The surface that the binder covers is made mostly of helices, together with an extended N-terminal segment and stretches of loop, and it mixes aromatic and aliphatic side chains with charged ones. It belongs to an addiction module antidote protein from Pseudomonadota, and the sequence shown may be a single domain of it. The binder is a nanobody of 120 residues. Nothing here has been tested at the bench: all structures and effects on binding are computed.

Target: MPIQTEPFDAARYLESPEAQAELLSDAFQNGDASYIATTLGVIARARGMTLVAREAGVTREALYRTLSAEGDPKLSTLLGVMKALNISLHAEMRQ

Starting nanobody: QVQLVESGGGMVQPGGSLRLSCAASGFTFRRYLMSWVRRAPGKGPEWVSDISFFGGYTYYADSVKGRFTISRDNAKNTLYLQMNSLKPEDTALYYCVKIDTGTPEPTYSWGQGTQVTVSS

Folding the sequences together gives this model.
Amino acid sequence: MPIQTEPFDAARYLESPEAQAELLSDAFQNGDASYIATTLGVIARARGMTLVAREAGVTREALYRTLSAEGDPKLSTLLGVMKALNISLHAEMRQ
Amino acid sequence: QVQLVESGGGMVQPGGSLRLSCAASGFTFRRYLMSWVRRAPGKGPEWVSDISFFGGYTYYADSVKGRFTISRDNAKNTLYLQMNSLKPEDTALYYCVKIDTGTPEPTYSWGQGTQVTVSS
């Protein structure tokens, strides 16, 4: 019988809004659609996948698939998810 | 199929250093968050460290902060853990873990582990 220990959850730190913002920024700056999708999936899981799917106008099952490492969400889905998560996008021209 | 093969463990005196490696295959390594987890004798798994896709963000359990450094080389499909100032409490089987967050519950793929023993 194993000795009583704290529950394992390697993704627990990702519930922090700071960690979520850090991961999303990294994905937008360095990654491709897969990184952005996966990161939004992490955030949506922490905030409530059913609620986010409803706000984004897709089924919960479709959102899980679309926001996975193999996903490639449509722009409308991406924007709907970001709106549901209260994430604002700003654009700057690089000099 | 997912394969994670850890290496670099061994016996070291307190205050010593070790560098663990994890060779990954069977999946697109750069697309996954990666973790180190350890299991001390008679205990359940204890989270050690996580690393972001490109290595720009790293996270550590309080017990290892300042002593351990996680890194990854996406070109070589390899995860690393640099362990400095080792203590007897760090004695454990260390696992490389792939984190998949595309399901309702996170799922994890584990390596076989590499033994680290810190004793005088």

Residues are numbered sequentially along each chain, not by an antibody scheme. Every substitution is in the nanobody, and each round is compared with the parent sequence, the best design up to that point.

Round 1 tries Phe53→Ala + Ile99→Glu, in CDR2 and CDR3. The starting nanobody cannot be placed reliably on the target, so neither old residue has known partners. Computed binding goes down. The variant is also unplaced, and the loss of two hydrophobic side chains is only a possible cause.

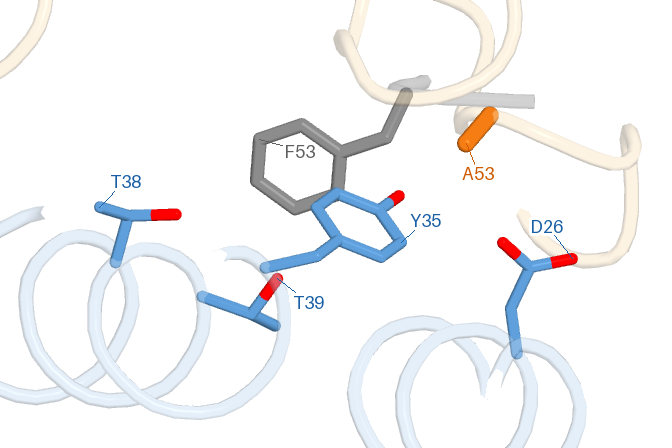
Phe53→Ala near target Asp26, Tyr35 and Thr38, with the old side chain gray, the new one orange and target residues blue. Here and below, any dashes link polar atoms that lie close in one sampled model; the description keeps to bonds found in a majority of the models.

Round 2, Arg30→Met + Arg31→Val, replaces two CDR1 arginines whose contacts are likewise unknown. The pair is predicted to impair binding. Positive charge may be useful here, but no dependable structure shows it.

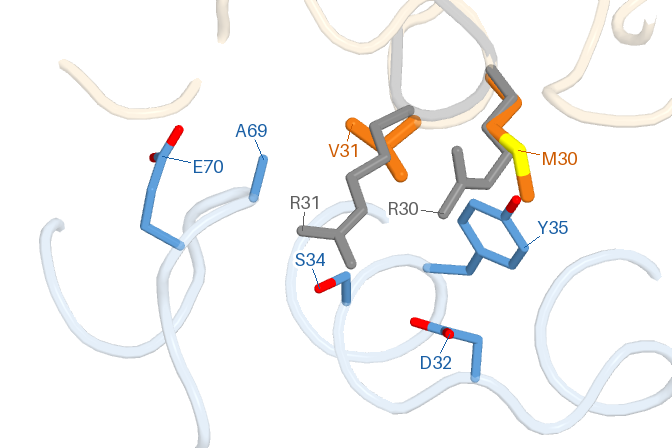
Arg30→Met + Arg31→Val near target Asp32, Ser34 and Glu70.

Round 3 makes Phe54→Met + Thr103→Ser, in CDR2 and CDR3, again without contacts to go by. The combination is predicted to be neutral. Its placement remains uncertain, and the parent sequence stays.

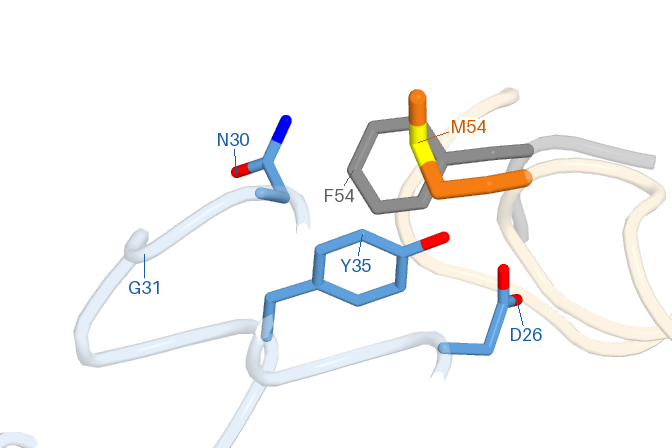
Phe54→Met beside target Asp26, Asn30 and Tyr35.

Round 4 alters the same unplaced loops with Phe53→His + Thr103→Trp. Computed binding goes up, and both substitutions are carried forward. A defined complex now emerges: His53 rests against target Tyr35, while Trp103 meets target Arg45, Met49 and Tyr64 and makes a backbone hydrogen bond to Tyr64. The two rings plausibly anchor separate loops, though this round cannot divide the credit.

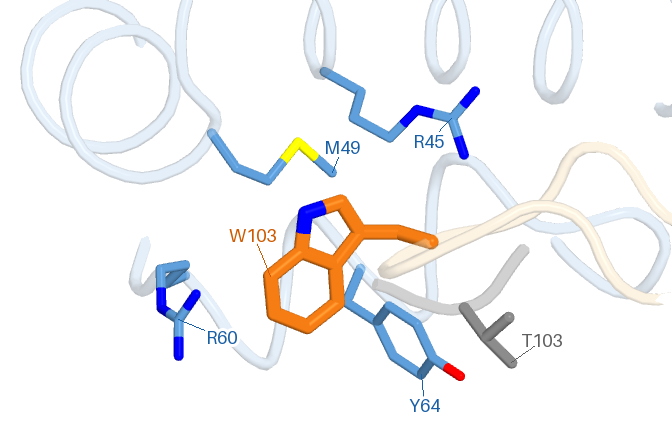
Thr103→Trp among target Arg45, Met49, Arg60 and Tyr64.

In round 5, His53→Leu alone replaces the ring lying against target Tyr35. It is predicted to be deleterious, and the nanobody's placement becomes uncertain again. Leucine is similar in size, so the site probably values histidine's flat shape or its polar nitrogens.

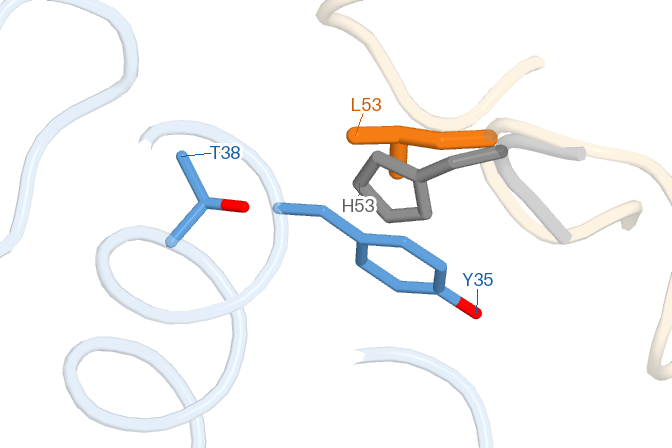
His53→Leu beside target Tyr35 and Thr38.

Round 6 combines Leu33→Phe + Phe54→Tyr + Tyr57→Phe. Leu33, in CDR1, touches target Leu14; in CDR2, Phe54 covers target Asn30, Asp32 and Tyr35, and Tyr57 meets Glu22 and Asp26. Computed binding is essentially unchanged, and nothing is kept. The nanobody shifts: Phe33 reaches target Phe8 and Tyr13, Tyr54 adds a hydrogen bond to Asp32, and Phe57 lies on Glu22 and Leu23. Losses may offset these gains, since framework contacts disappear along with a hydrogen bond from binder Asp50 to target Tyr13.

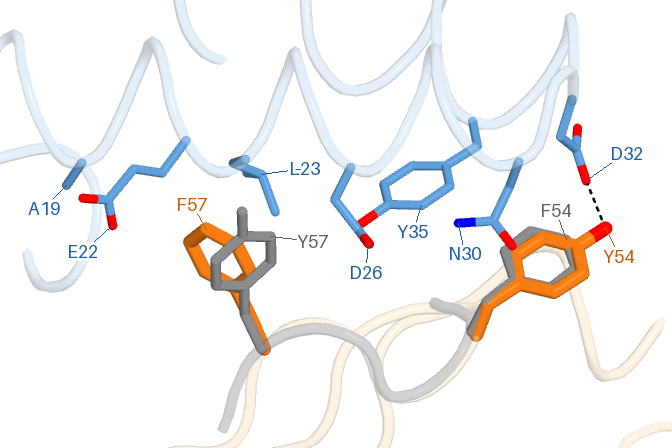
Phe54→Tyr + Tyr57→Phe along target Glu22, Leu23, Asp32 and Tyr35.

Round 7 tests Tyr32→Trp + His53→Leu + Phe54→Gln. Tyr32, in CDR1, contacts target Ala69 and hydrogen-bonds to Glu70, while the other two residues share target Tyr35. Computed binding drops steeply, and no reliable complex remains. Leucine at 53 is already unfavorable alone, and the other substitutions may add to the cost.

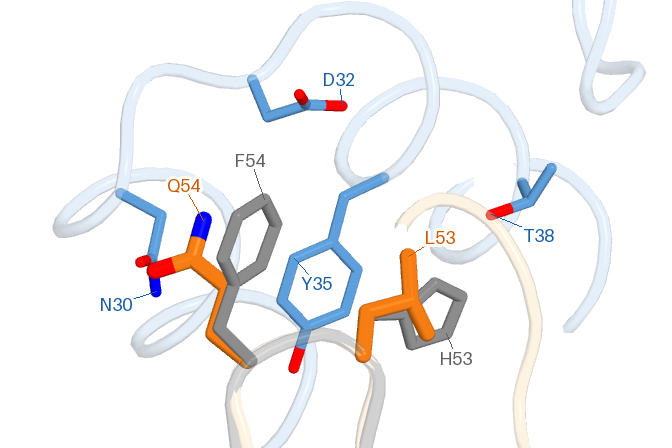
His53→Leu + Phe54→Gln, with the variant overlaid on the earlier pose, near target Asn30, Asp32, Tyr35 and Thr38.

Round 8 pairs Tyr57→Phe + Pro104→Trp. Tyr57 lies against target Glu22 and Asp26, and Pro104, in CDR3, only grazes Arg45 and Tyr64. The pair is predicted to improve binding and enters the parent sequence. Phe57 adds target Leu23 to its contacts. Trp104 leans on target Tyr64 and forms a backbone hydrogen bond to Arg45, against which binder Trp103 no longer packs. More buried hydrophobic surface is a likely reason, but neither substitution is isolated.

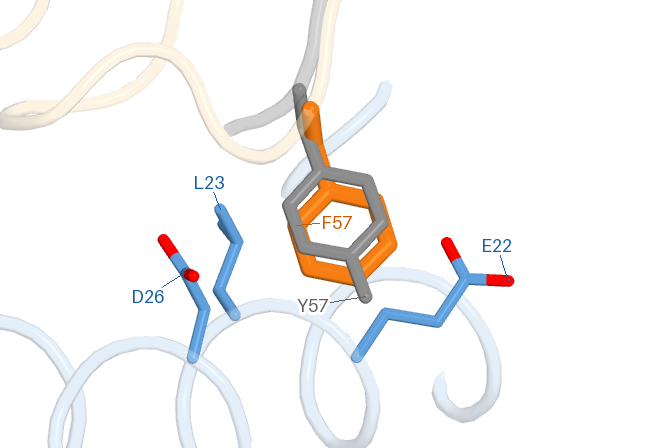
Tyr57→Phe against target Glu22, Leu23 and Asp26.

Round 9 makes Phe54→Tyr + Trp103→Thr. Phe54 still covers target Asn30, Asp32 and Tyr35, and Trp103 now spans Met49, Arg60, Tyr64 and Leu67. Computed binding goes down. Tyr54 hydrogen-bonds to target Asp32, but Thr103 merely brushes Arg45, suggesting that the new bond cannot repay the loss of the indole.

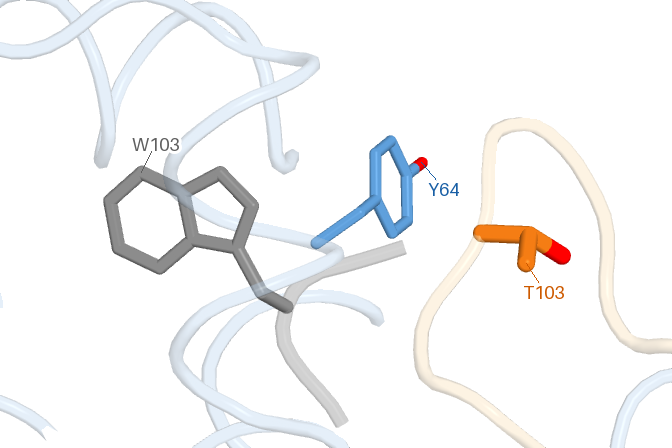
Trp103→Thr near target Tyr64, with the old binder overlaid on the new pose.

In round 10, Leu33→Tyr + His53→Ser changes the residues touching target Leu14 and Tyr35, respectively. The result is predicted to be strongly deleterious, and the variant cannot be positioned with confidence. Losing the histidine ring is a plausible cause, although the tyrosine may also fit poorly.

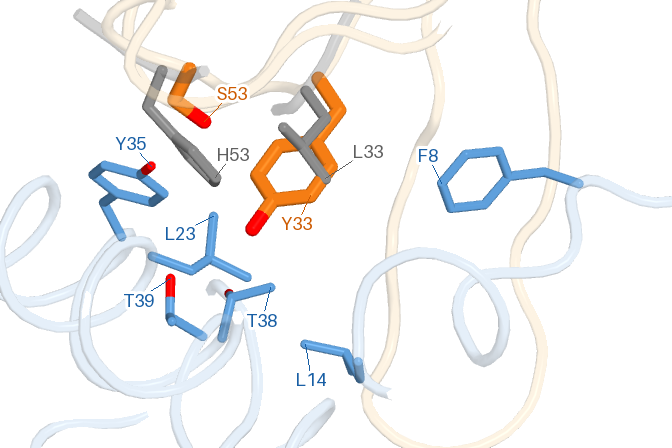
Leu33→Tyr + His53→Ser near target Phe8, Leu14, Tyr35 and Thr38.

Round 11 tries Arg30→Gln + His53→Ser. Arg30 forms a salt bridge with target Asp32, close to the Tyr35 that His53 touches. Computed binding falls sharply, leaving no trustworthy structure. The serine shared with round 10 is a suspect, but removing the charge could contribute.

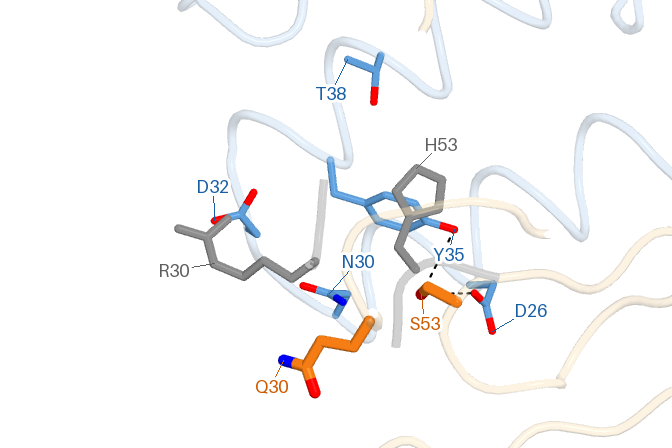
Arg30→Gln + His53→Ser near target Asp32, Tyr35 and Thr38.

Round 12 takes Trp103→Thr by itself, replacing the indole that spans target Met49, Arg60, Tyr64 and Leu67. It is predicted to impair binding. Binder Thr103 and Thr101 gain backbone hydrogen bonds to target Arg45, while Trp104 loses its own. Rearranged backbone bonds apparently do not make up for a broad ring.

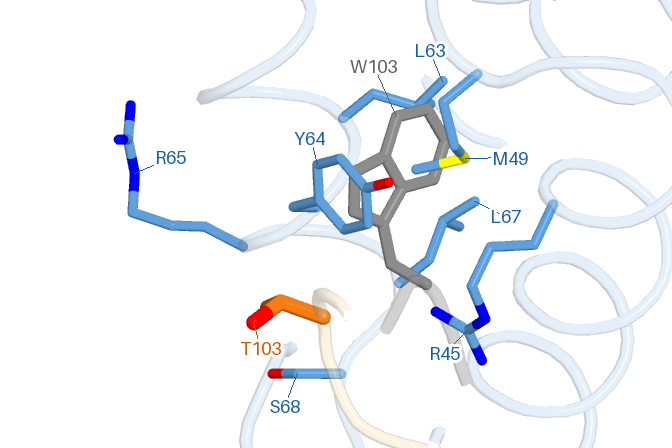
Trp103→Thr among target Arg45, Met49, Tyr64 and Leu67.

Round 13 introduces Arg31→Lys + Ser52→Thr + Phe54→Tyr. Arg31 touches target Ser34 and Ala69 and forms a salt bridge with Glu70. Ser52, in CDR2, skims target Leu23, Asp26 and Tyr35, and Phe54 covers Asn30, Asp32 and Tyr35. The set is predicted to be beneficial, and all three are kept. Thr52 settles against target Leu23 and Asp26, hydrogen-bonding to the latter. Tyr54 bonds to target Asp32 and, through its backbone, to Asp26, whereas Lys31 scarcely reaches Ser34. The new bonds to the aspartates may explain the gain, which belongs to the set as a whole.

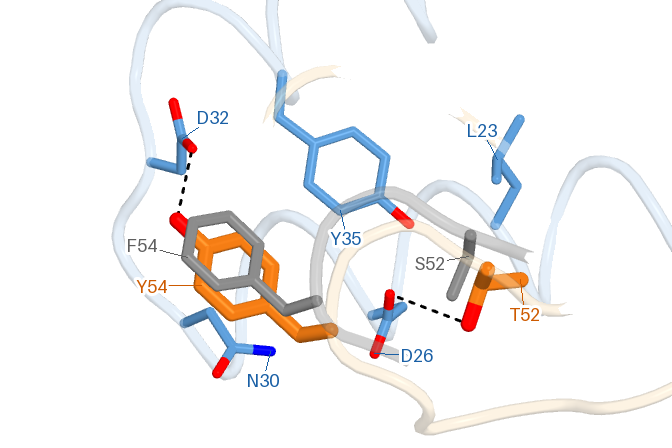
Ser52→Thr + Phe54→Tyr near target Leu23, Asp26, Asp32 and Tyr35.

Round 14 tests Leu33→Phe alone, at a point when the leucine makes only glancing contact with target Tyr13, Leu14 and Leu23. Computed binding goes up, and Phe33 joins the parent sequence. Its ring meets target Phe8 and Tyr13, while binder Ser35 gains packing and a hydrogen bond with target Pro7, and binder Lys31 reaches Ala69. The larger ring probably fills out an aromatic cluster. Its appearance in the neutral round 6 suggests that the benefit depends on the surrounding sequence.

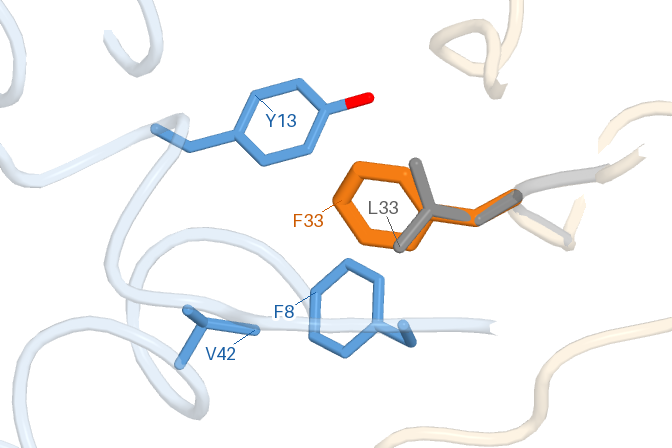
Leu33→Phe near target Phe8, Tyr13 and Val42, with the old binder overlaid on the new pose.

Round 15 makes Lys31→Leu + His53→Ala + Trp104→Glu. Lys31 now pairs with target Glu70 and touches Ser34 and Ala69, His53 lies on Tyr35 and hydrogen-bonds to Thr38, and Trp104 rests on Tyr64. Together the substitutions are predicted to impair binding severely. No dependable placement survives, probably because a salt bridge and two rings are removed at once.

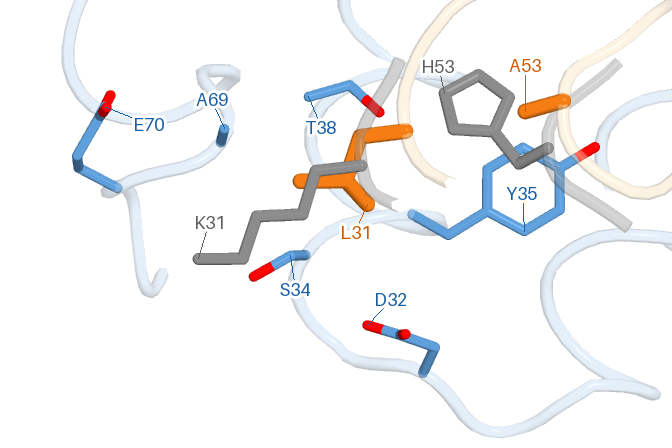
Lys31→Leu + His53→Ala near target Tyr35, Thr38, Ala69 and Glu70.

Round 16, Lys31→Leu + Tyr32→Pro, changes neighbors that both engage target Ala69 and Glu70. Computed binding goes far down, and the complex is no longer well defined. Neither new side chain can bond to the glutamate, and proline may also distort CDR1.

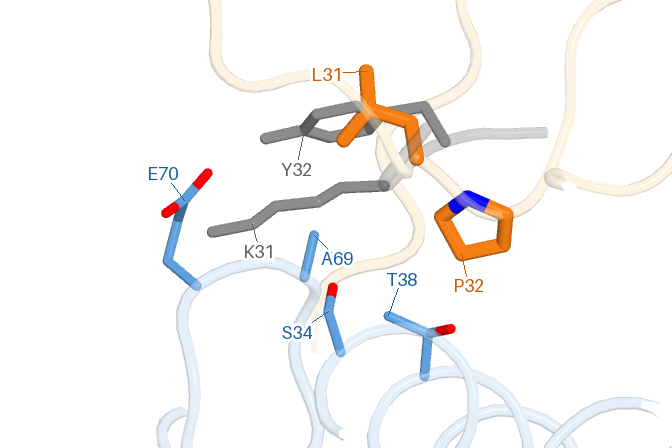
Lys31→Leu + Tyr32→Pro, with the variant overlaid on the earlier pose, near target Ser34, Ala69 and Glu70.

Round 17 combines Asp50→Glu + Tyr59→Leu + Val97→Ile. In CDR2, Asp50 forms a salt bridge with target Arg12 and a hydrogen bond to Tyr13, while Tyr59 touches both and bonds to the Arg12 backbone. Val97, in CDR3, contacts target Pro7. The predicted effect is strongly deleterious. The nanobody moves, leaving Glu50 on target Ala10, Leu59 on Leu14 and Ile97 on Phe8, and binder Phe33 trades Phe8 and Tyr13 for Tyr35 and Thr38. The lost polar network may have held the interface in register, though the three effects cannot be separated.

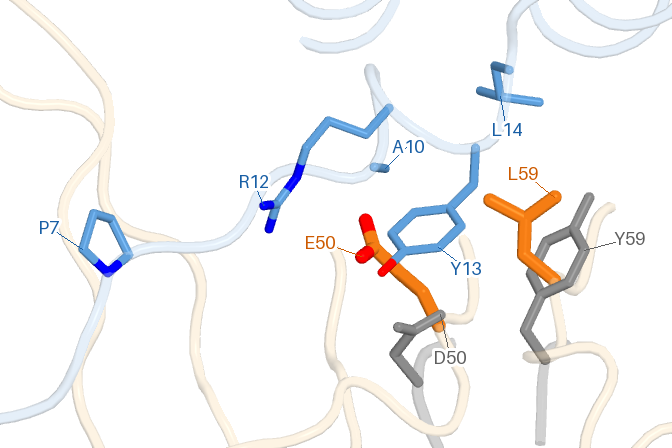
Asp50→Glu + Tyr59→Leu near target Ala10, Arg12, Tyr13 and Leu14.

In round 18, Thr52→Ser removes a methyl group from a residue that now sits against target Tyr13. Computed binding falls by a wide margin. Ser52 only grazes target Leu23 and Tyr35. Farther away, binder Ser35 loses its hydrogen bond to target Pro7, Val37 its contact with that proline, and Trp47 its backbone bond to target Gln4. The methyl may help seat the N-terminal region, but the local contacts alone do not explain so large an effect.

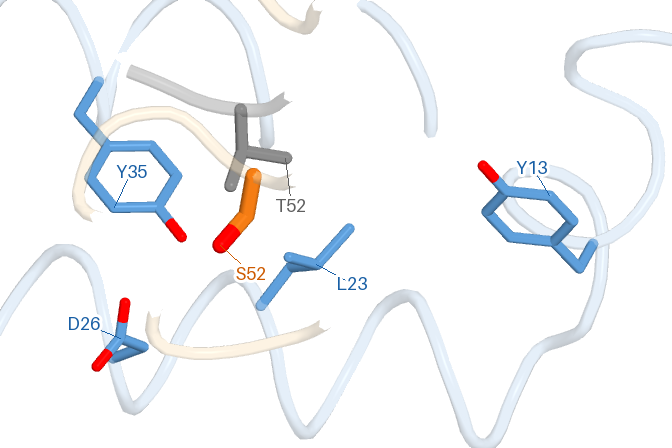
Thr52→Ser among target Tyr13, Leu23, Asp26 and Tyr35.

The best design is the one from round 14, which is predicted to bind far better than the start and has a confidently modelled interface. It carries Arg31→Lys + Leu33→Phe + Ser52→Thr + Phe53→His + Phe54→Tyr + Tyr57→Phe + Thr103→Trp + Pro104→Trp.

Final nanobody: QVQLVESGGGMVQPGGSLRLSCAASGFTFRKYFMSWVRRAPGKGPEWVSDITHYGGFTYYADSVKGRFTISRDNAKNTLYLQMNSLKPEDTALYYCVKIDTGWWEPTYSWGQGTQVTVSS

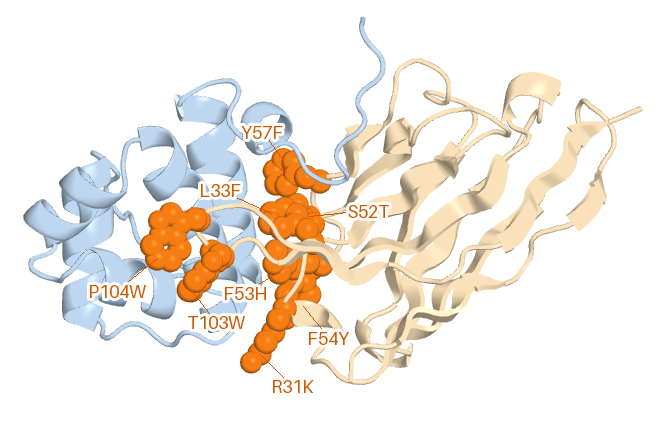
The whole final complex, with the target pale blue, the binder pale orange and the side chains that differ from the start as orange spheres.

Against this target, the predictions favor aromatic packing bordered by matched polar groups. The clearest preferences, each backed by a single substitution, are phenylalanine at binder position 33 against target Phe8 and Tyr13, threonine at 52 against Tyr13, histidine at 53 against Tyr35 and Thr38, and tryptophan at 103. The last is the least well explained, since in the final model it retains only a backbone bond to target Arg45.

Combined substitutions and modelled contacts lend weaker support to positive side chains at 30 and 31, facing target Asp32 and Glu70, and to tyrosines at 54 and 32 that bond to the same acids. They also favor rings at 57 and 104, over target Leu23 and Tyr64, and retaining binder Asp50 and Tyr59 around target Arg12 and Tyr13. Hydrophobic framework and CDR3 residues enclose target Pro7 and Phe8. The predictions argue against small or aliphatic residues at 53, trimming 52 or 103, stripping CDR1 of its charges, and rebuilding the polar network around target Arg12.